# Reading a minibinder interface on a PadR family regulator

The target is a PadR family transcriptional regulator from Natrinema, possibly a single domain of it: MESNGLAELGVLGVLAEEPADTDTVRERLRHNFSRYWTAGYGALEPTVERLREAGHVAAVTSVTEAGRRETEYEITDDGRERLRTLLNEPIPDDEIPMGGPRLVLTLGFLHHLPADERSERLAALVDRFERARSRWTDIKATHEETLAEPTGYRRDLQDLAIRLIDTYCRWLTDLRDELGAEPQRRS

The starting design is a 63-residue minibinder: MTRRERLLKEFEEAREAMKALARHFMKNGGSYSPIDREDFRAVLDMMAFFKDFFQLLSRREKR

A model of the two together, with the target as the first chain:
Amino acid sequence: MESNGLAELGVLGVLAEEPADTDTVRERLRHNFSRYWTAGYGALEPTVERLREAGHVAAVTSVTEAGRRETEYEITDDGRERLRTLLNEPIPDDEIPMGGPRLVLTLGFLHHLPADERSERLAALVDRFERARSRWTDIKATHEETLAEPTGYRRDLQDLAIRLIDTYCRWLTDLRDELGAEPQRRS
Amino acid sequence: MTRRERLLKEFEEAREAMKALARHFMKNGGSYSPIDREDFRAVLDMMAFFKDFFQLLSRREKR
């Protein structure tokens, strides 16, 4: 069930950038999100058909120079509304801070949200990563209190986790500042 | 240094740190507790996410 919403988010996100056939959508998702999107996710065709039946995409058939029929899909206004809904849905807790398909697809297509919604989503993500940092810091402190002798690799591993989470928070904050900037500047 | 260049350096440093931890983990052969496996796996996932995040940011900057 989780993959249905992910597949819709992926398809709509690609089609919101430009019309494409199913093979092009598949290649865009594989190329840009390969860790979370594999050939084994299942065929995209059922997802595209459900979106077409729901009025979220429209099929546009054309004829190539070689005379072959090609079907491309384009996102509709209703499809854009569905995409905005998907981009605003909660990201699963198990994807913070390790990452995951919903988080990566949401960040990859976040530019389809209005600026204020993008800013709110990023601020909420920073807050969630900061809480994850606190949990890792607590885990490290507990290990240091309960172990007879510290293990260097465990300490270094936990330090690396905290450092990565700090890096994520900094980048999300920078991204929020960058995407939240309006064309109207004040000196 | 640009934000992209800084991110690349942070990613490369994290990768080198992870390689050192992985070599230590393999070389010492000590008991591998379920908690150690979970922490190691979580850091591996964070490293993979860092790479995805960097790729997303690079595409925006090329725009």

The binder lays two helices against a largely helical site. The target offers a hydrophobic surface that includes Met98, Leu107, Trp136, Leu157, Leu160, Leu164, Tyr168 and Trp171, with the charged Arg35, Arg154, Arg170 and Asp174 around it.

Nothing here was measured: all structures and outcomes are computed. Each trial makes substitutions in the baseline, the best binder so far, and is compared with it.

## Trial 1: A17L and A42D

Together, A17L and A42D are predicted to weaken binding. Binder position 17 still touches target Leu160, and position 42 still meets target Met98 and Trp136. Aspartate may be costly beside those nonpolar side chains, but the unchanged partners do not reveal which substitution is responsible. Neither is kept.

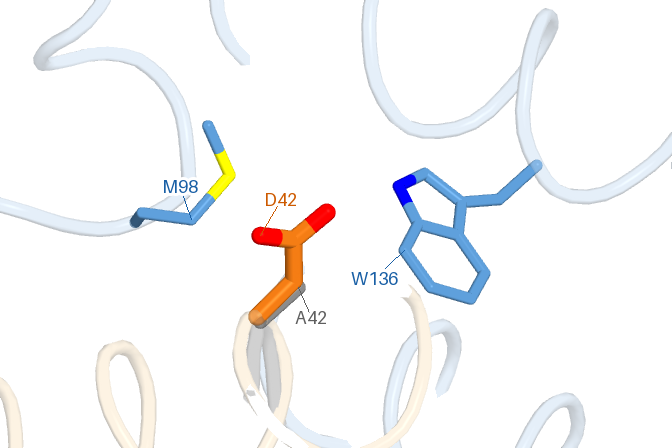
A42D beside target Met98 and Trp136, with the old side chain gray, the new one orange and target residues blue. Each close-up shows one of several predicted models, with close polar atoms joined by dashes; the text counts only contacts that most of the models share.

## Trial 2: A14K

A14K is predicted to be strongly deleterious. Ala14, on the binder's first helix, only grazes target Leu160 and Leu164, and the lysine variant cannot be placed reliably. A positive charge probably fits poorly between two leucines and near target Arg163. The baseline stands.

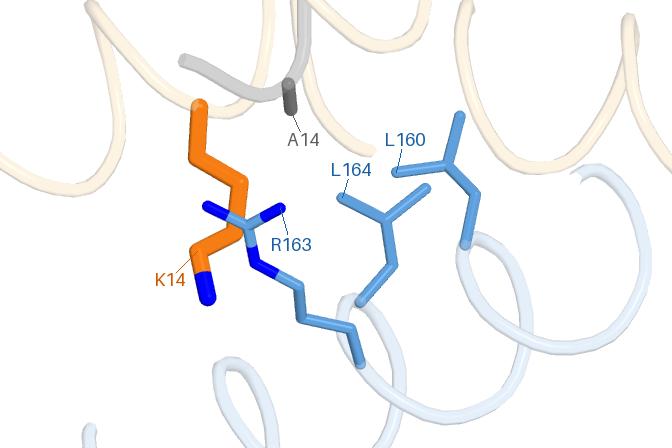
A14K laid onto the earlier design's pose, with target Leu160, Arg163 and Leu164.

## Trial 3: H24W and A48Y

The variant with H24W and A48Y underperforms in silico. In the baseline, binder His24 rests against target Tyr153, and binder Ala48 against target Arg35. Either larger ring could crowd its neighbor, but the variant has no dependable pose to inspect. Both are dropped.

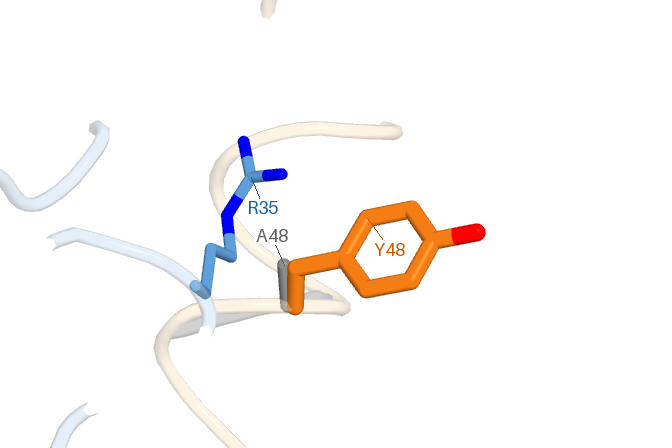
A48Y with target Arg35.

## Trial 4: A14L and A17E

With A14L and A17E, predicted affinity is higher. Where alanine hardly reached, binder Leu14 now sits against target Leu160, Arg163 and Leu164. Binder position 17 trades its contact with Leu160 for a salt bridge to Arg163.

Leucine's fit suggests that lysine's problem at position 14 is charge more than size. Both new interactions make chemical sense, though their contributions cannot be separated. The pair enters the baseline.

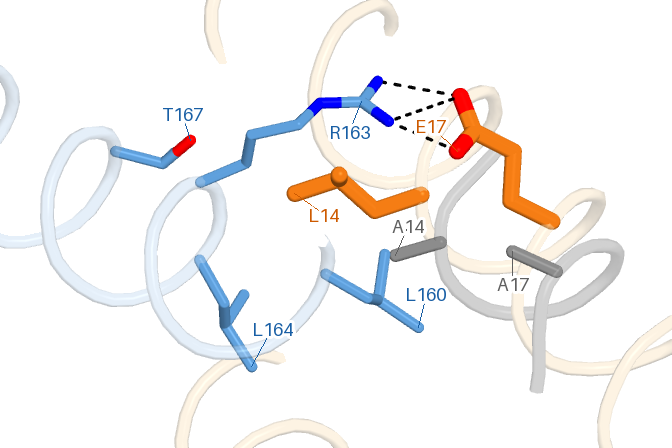
A14L and A17E with target Leu160, Arg163, Leu164 and Thr167.

## Trial 5: V43L and F53Q

Combining V43L with F53Q is predicted to weaken binding sharply. On the baseline's second helix, Val43 nestles among target Leu157, Leu160 and Ala161, while Phe53 meets target Leu107 and Trp171. The variant's placement is uncertain, leaving either crowding at 43 or loss of the ring at 53 as possible causes. It is set aside.

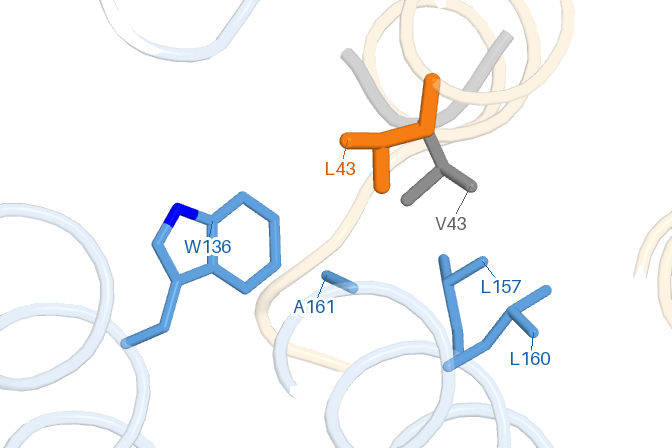
V43L laid onto the earlier design's pose, with target Trp136, Leu157, Leu160 and Ala161.

## Trial 6: L21N and F40D

L21N with F40D underperforms by a wide margin in silico. Binder Leu21 normally covers target Tyr153, Asp156 and Leu157, and binder Phe40 also touches Leu157. No trustworthy complex emerges, plausibly because two polar groups replace the nonpolar cover around that leucine. Neither is retained.

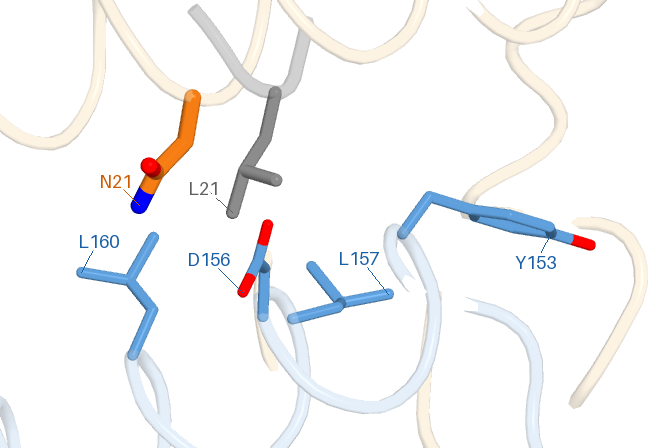
L21N with target Tyr153, Asp156, Leu157 and Leu160.

## Trial 7: F53Q

On its own, F53Q is predicted to be beneficial. Binder position 53 shifts from target Leu107 and Trp171 to Tyr168. Binder Phe49 gains target Phe129, while binder Met46 loses target Leu164 and Tyr168, including a hydrogen bond involving the backbone.

The slimmer glutamine may let the helix settle differently, though this mixed exchange does not clearly explain the gain. The result points to V43L, alone or in combination, as the trouble in trial 5. Gln53 joins the baseline.

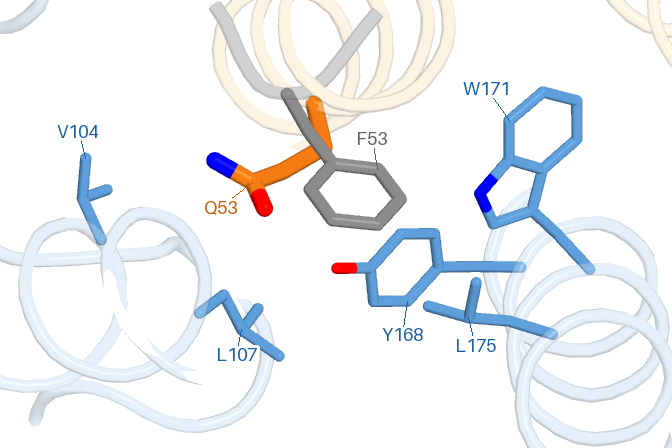
F53Q with target Val104, Leu107, Tyr168, Trp171 and Leu175.

## Trial 8: S33W and M46V

Predicted affinity is far lower with S33W and M46V. Ser33, in the binder's loop, just brushes target Arg154, whereas binder Met46 reaches target Pro97, Met98, Trp136, Ala161 and Ile165. Short, branched valine probably cannot span that pocket, but the variant lacks a reliable pose and the tryptophan may also interfere. Both are discarded.

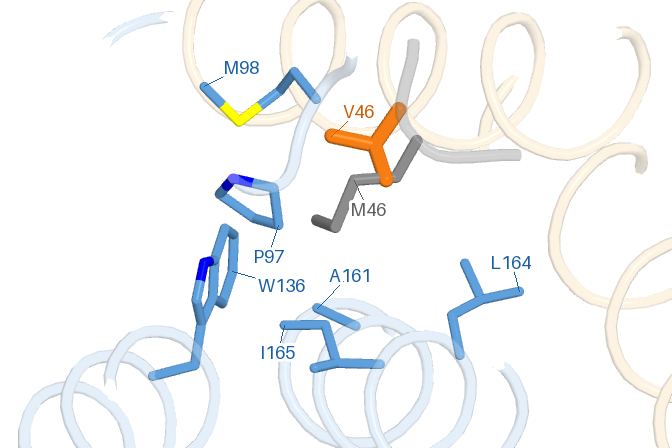
M46V laid onto the earlier design's pose, with target Pro97, Met98, Trp136, Ala161, Leu164 and Ile165.

## Trial 9: R4K and E10D

R4K plus E10D is predicted to be roughly neutral. Binder position 4 lets go of target Trp171, which binder Gln53 picks up, and binder Phe49 loses target Tyr36. The shorter Asp10 gives up a hydrogen bond to target Thr167 but keeps the salt bridge with Arg170, suggesting that charge matters more than length here. The baseline is unchanged.

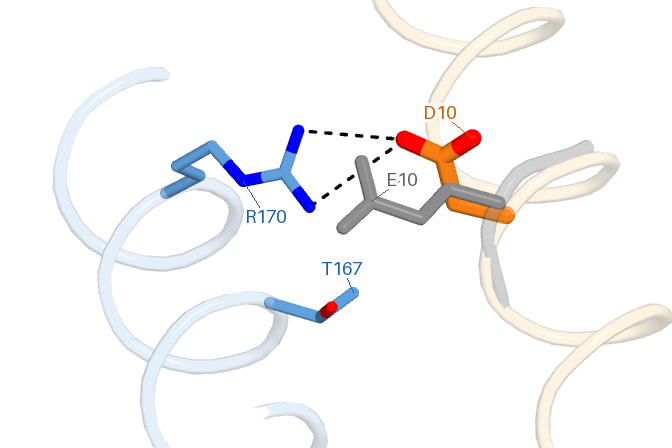
E10D with target Thr167 and Arg170.

## Trial 10: D36Q

D36Q is predicted to be deleterious. Asp36, early in the binder's second helix, forms a salt bridge with target Arg154. Glutamine still touches that arginine but has no charge to pair with it, which is the likely cost. Binder Arg60 also loses a hydrogen bond to target His111. Aspartate stays.

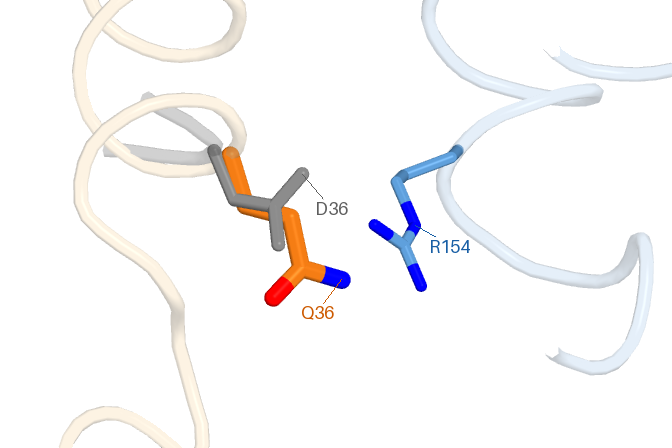
D36Q with target Arg154.

## Trial 11: M46L and F50I

Substituting M46L and F50I lowers predicted affinity drastically. In the baseline, Met46 fills its pocket by target Met98 and Trp136, and Phe50 lies among target Phe129, Leu164, Ile165 and Tyr168. The variant cannot be docked with confidence. Both replacements are hydrophobic, so shape appears to matter in at least one pocket. Neither is adopted.

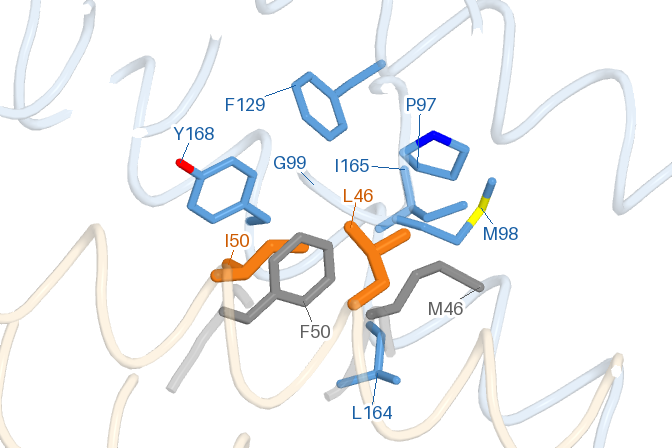
M46L and F50I laid onto the earlier design's pose, with target Pro97, Met98, Gly99, Phe129, Leu164, Ile165 and Tyr168.

## Trial 12: F40V and F50L

F40V and F50L together are predicted to weaken binding severely. Binder Phe40 now only skims target Tyr153 and Leu157, while binder Phe50 is well surrounded. With no credible pose, suspicion falls on losing the ring beside target Phe129 and Tyr168, as in trial 11. However, Phe40 could be supporting the binder's own fold. Both phenylalanines remain.

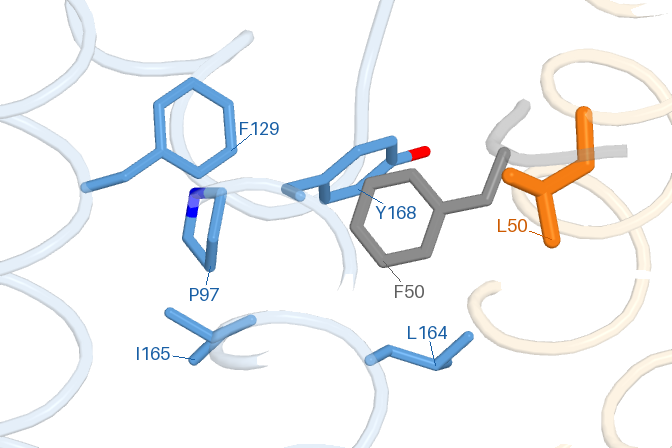
F50L with target Pro97, Phe129, Leu164, Ile165 and Tyr168.

## Trial 13: L8S and F25I

In silico, L8S with F25I underperforms. Binder position 8 loses a marginal contact with target Trp171, and Ile25 still meets target Tyr153. Elsewhere, binder Leu14 and Tyr32 lose target Leu160 and Tyr153 respectively, while binder Ile35 and Asp39 gain target Arg154 and Leu157. These scattered shifts offer no clear cause. The pair is not kept.

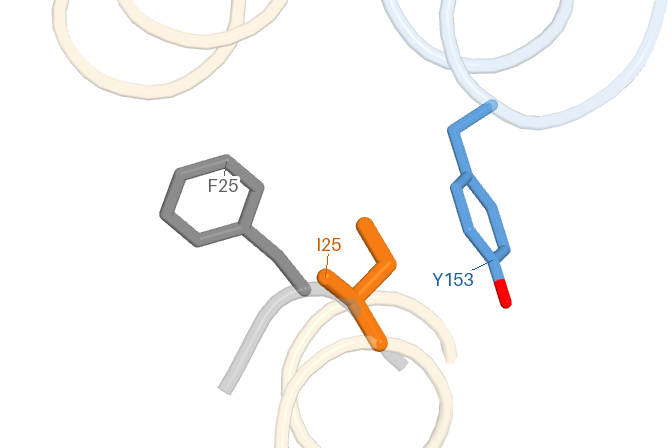
F25I with target Tyr153.

## Trial 14: L7F and S31R

L7F and S31R are jointly predicted to strengthen binding. Binder Leu7 touched target Arg170 and Trp171, and phenylalanine instead meets Thr167, Tyr168 and Trp171. Position 31 makes no lasting target contact before or after.

Binder Arg6 gains a salt bridge to target Asp174, and binder Asp36 and Leu56 add packing. Binder Leu14 and Val43 lose target Leu160, and binder Phe49 loses Tyr168. Aromatic packing at position 7 is the likelier source of the gain, though it is not tested alone. Both substitutions enter the baseline.

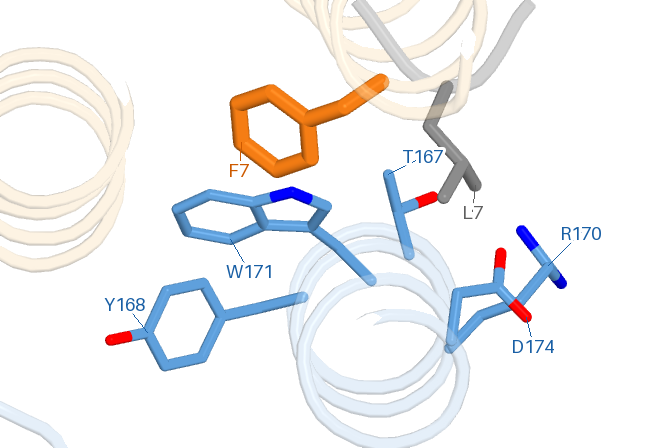
L7F with target Thr167, Tyr168, Arg170, Trp171 and Asp174.

## Trial 15: D39E and Q53I

Predicted affinity falls with D39E and Q53I. The longer binder Glu39 comes near more target residues, including His143 and Gln158, but only lightly. Binder Ile53 keeps target Leu107 and exchanges Tyr168 for Val104 and Trp171. Binder Phe40 gains target Leu157, while binder Phe50 loses Ile165.

As with phenylalanine, a hydrophobic residue at 53 may seat the helix less well, although Glu39 could be responsible. The baseline holds.

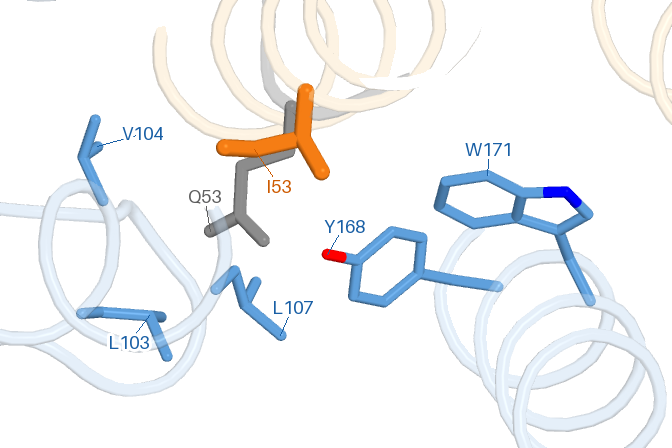
Q53I with target Leu103, Val104, Leu107, Tyr168 and Trp171.

## Trial 16: R60W

R60W underperforms in silico. Near the binder's C-terminus, arginine touches target His111, and tryptophan adds the target's Glu17 and Phe109. Farther away, binder His24 gains hydrogen bonds to target Tyr153 and binder Phe40 reaches it too, while binder Asp36 loses packing against target Arg154. The added contacts do not account for the decline. Arg60 is retained.

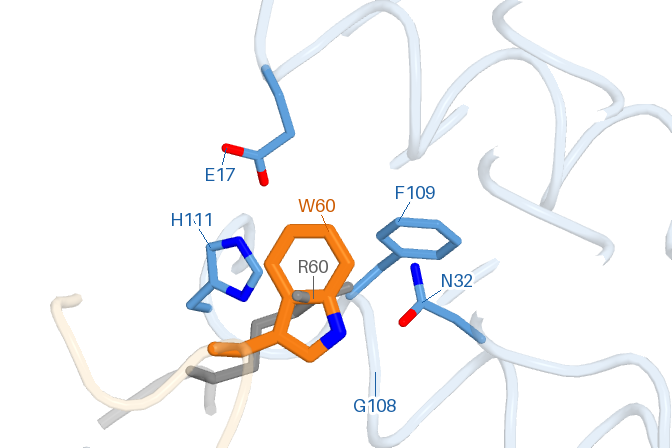
R60W with target Glu17, Asn32, Gly108, Phe109 and His111.

## The best design overall

The baseline from trial 14 carries L7F, A14L, A17E, S31R and F53Q. It far outperforms the starting design in silico, and its interface is modelled with confidence.

Its sequence is: MTRRERFLKEFEELREEMKALARHFMKNGGRYSPIDREDFRAVLDMMAFFKDQFQLLSRREKR

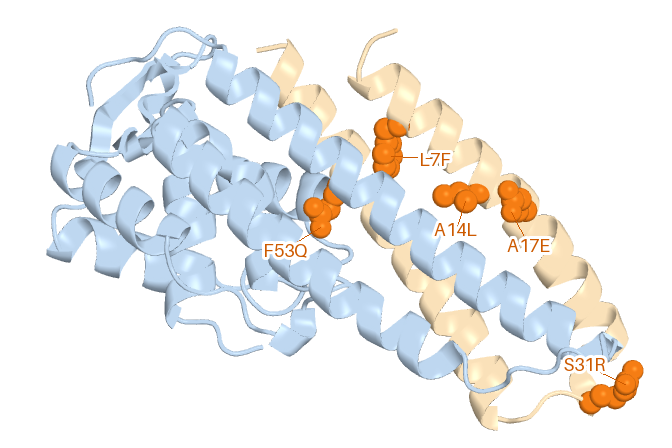
The final complex, with the target pale blue, the binder pale orange and side chains that differ from the start as orange spheres.

## What the predictions favor

The predictions favor a closely fitted hydrophobic core. On the binder's second helix, that means compact valine at 43, flexible methionine at 46, and phenylalanine at 49 and 50. On the first, it means an aromatic ring at 7 against target Tyr168 and Trp171, leucine at 14 against target Leu164, and leucine at 21 against target Leu157. Much of this rests on paired substitutions, and Phe49 on contacts alone. Position 53 is the exception, preferring glutamine to phenylalanine.

Around the core, the models favor complementary charges. Acidic binder residues at 10, 17, 36 and 52 pair with target Arg170, Arg163, Arg154 and Arg35 respectively, and only the one at 36 is tested alone. Binder Arg3 and Arg6 meet target Glu178 and Asp174.

The predictions argue against lysine at binder position 14, neutralizing Asp36 and tryptophan at 60. Less directly, they discourage enlarging Val43, making positions 21 and 40 polar, and replacing Met46 or Phe50 with branched aliphatic side chains.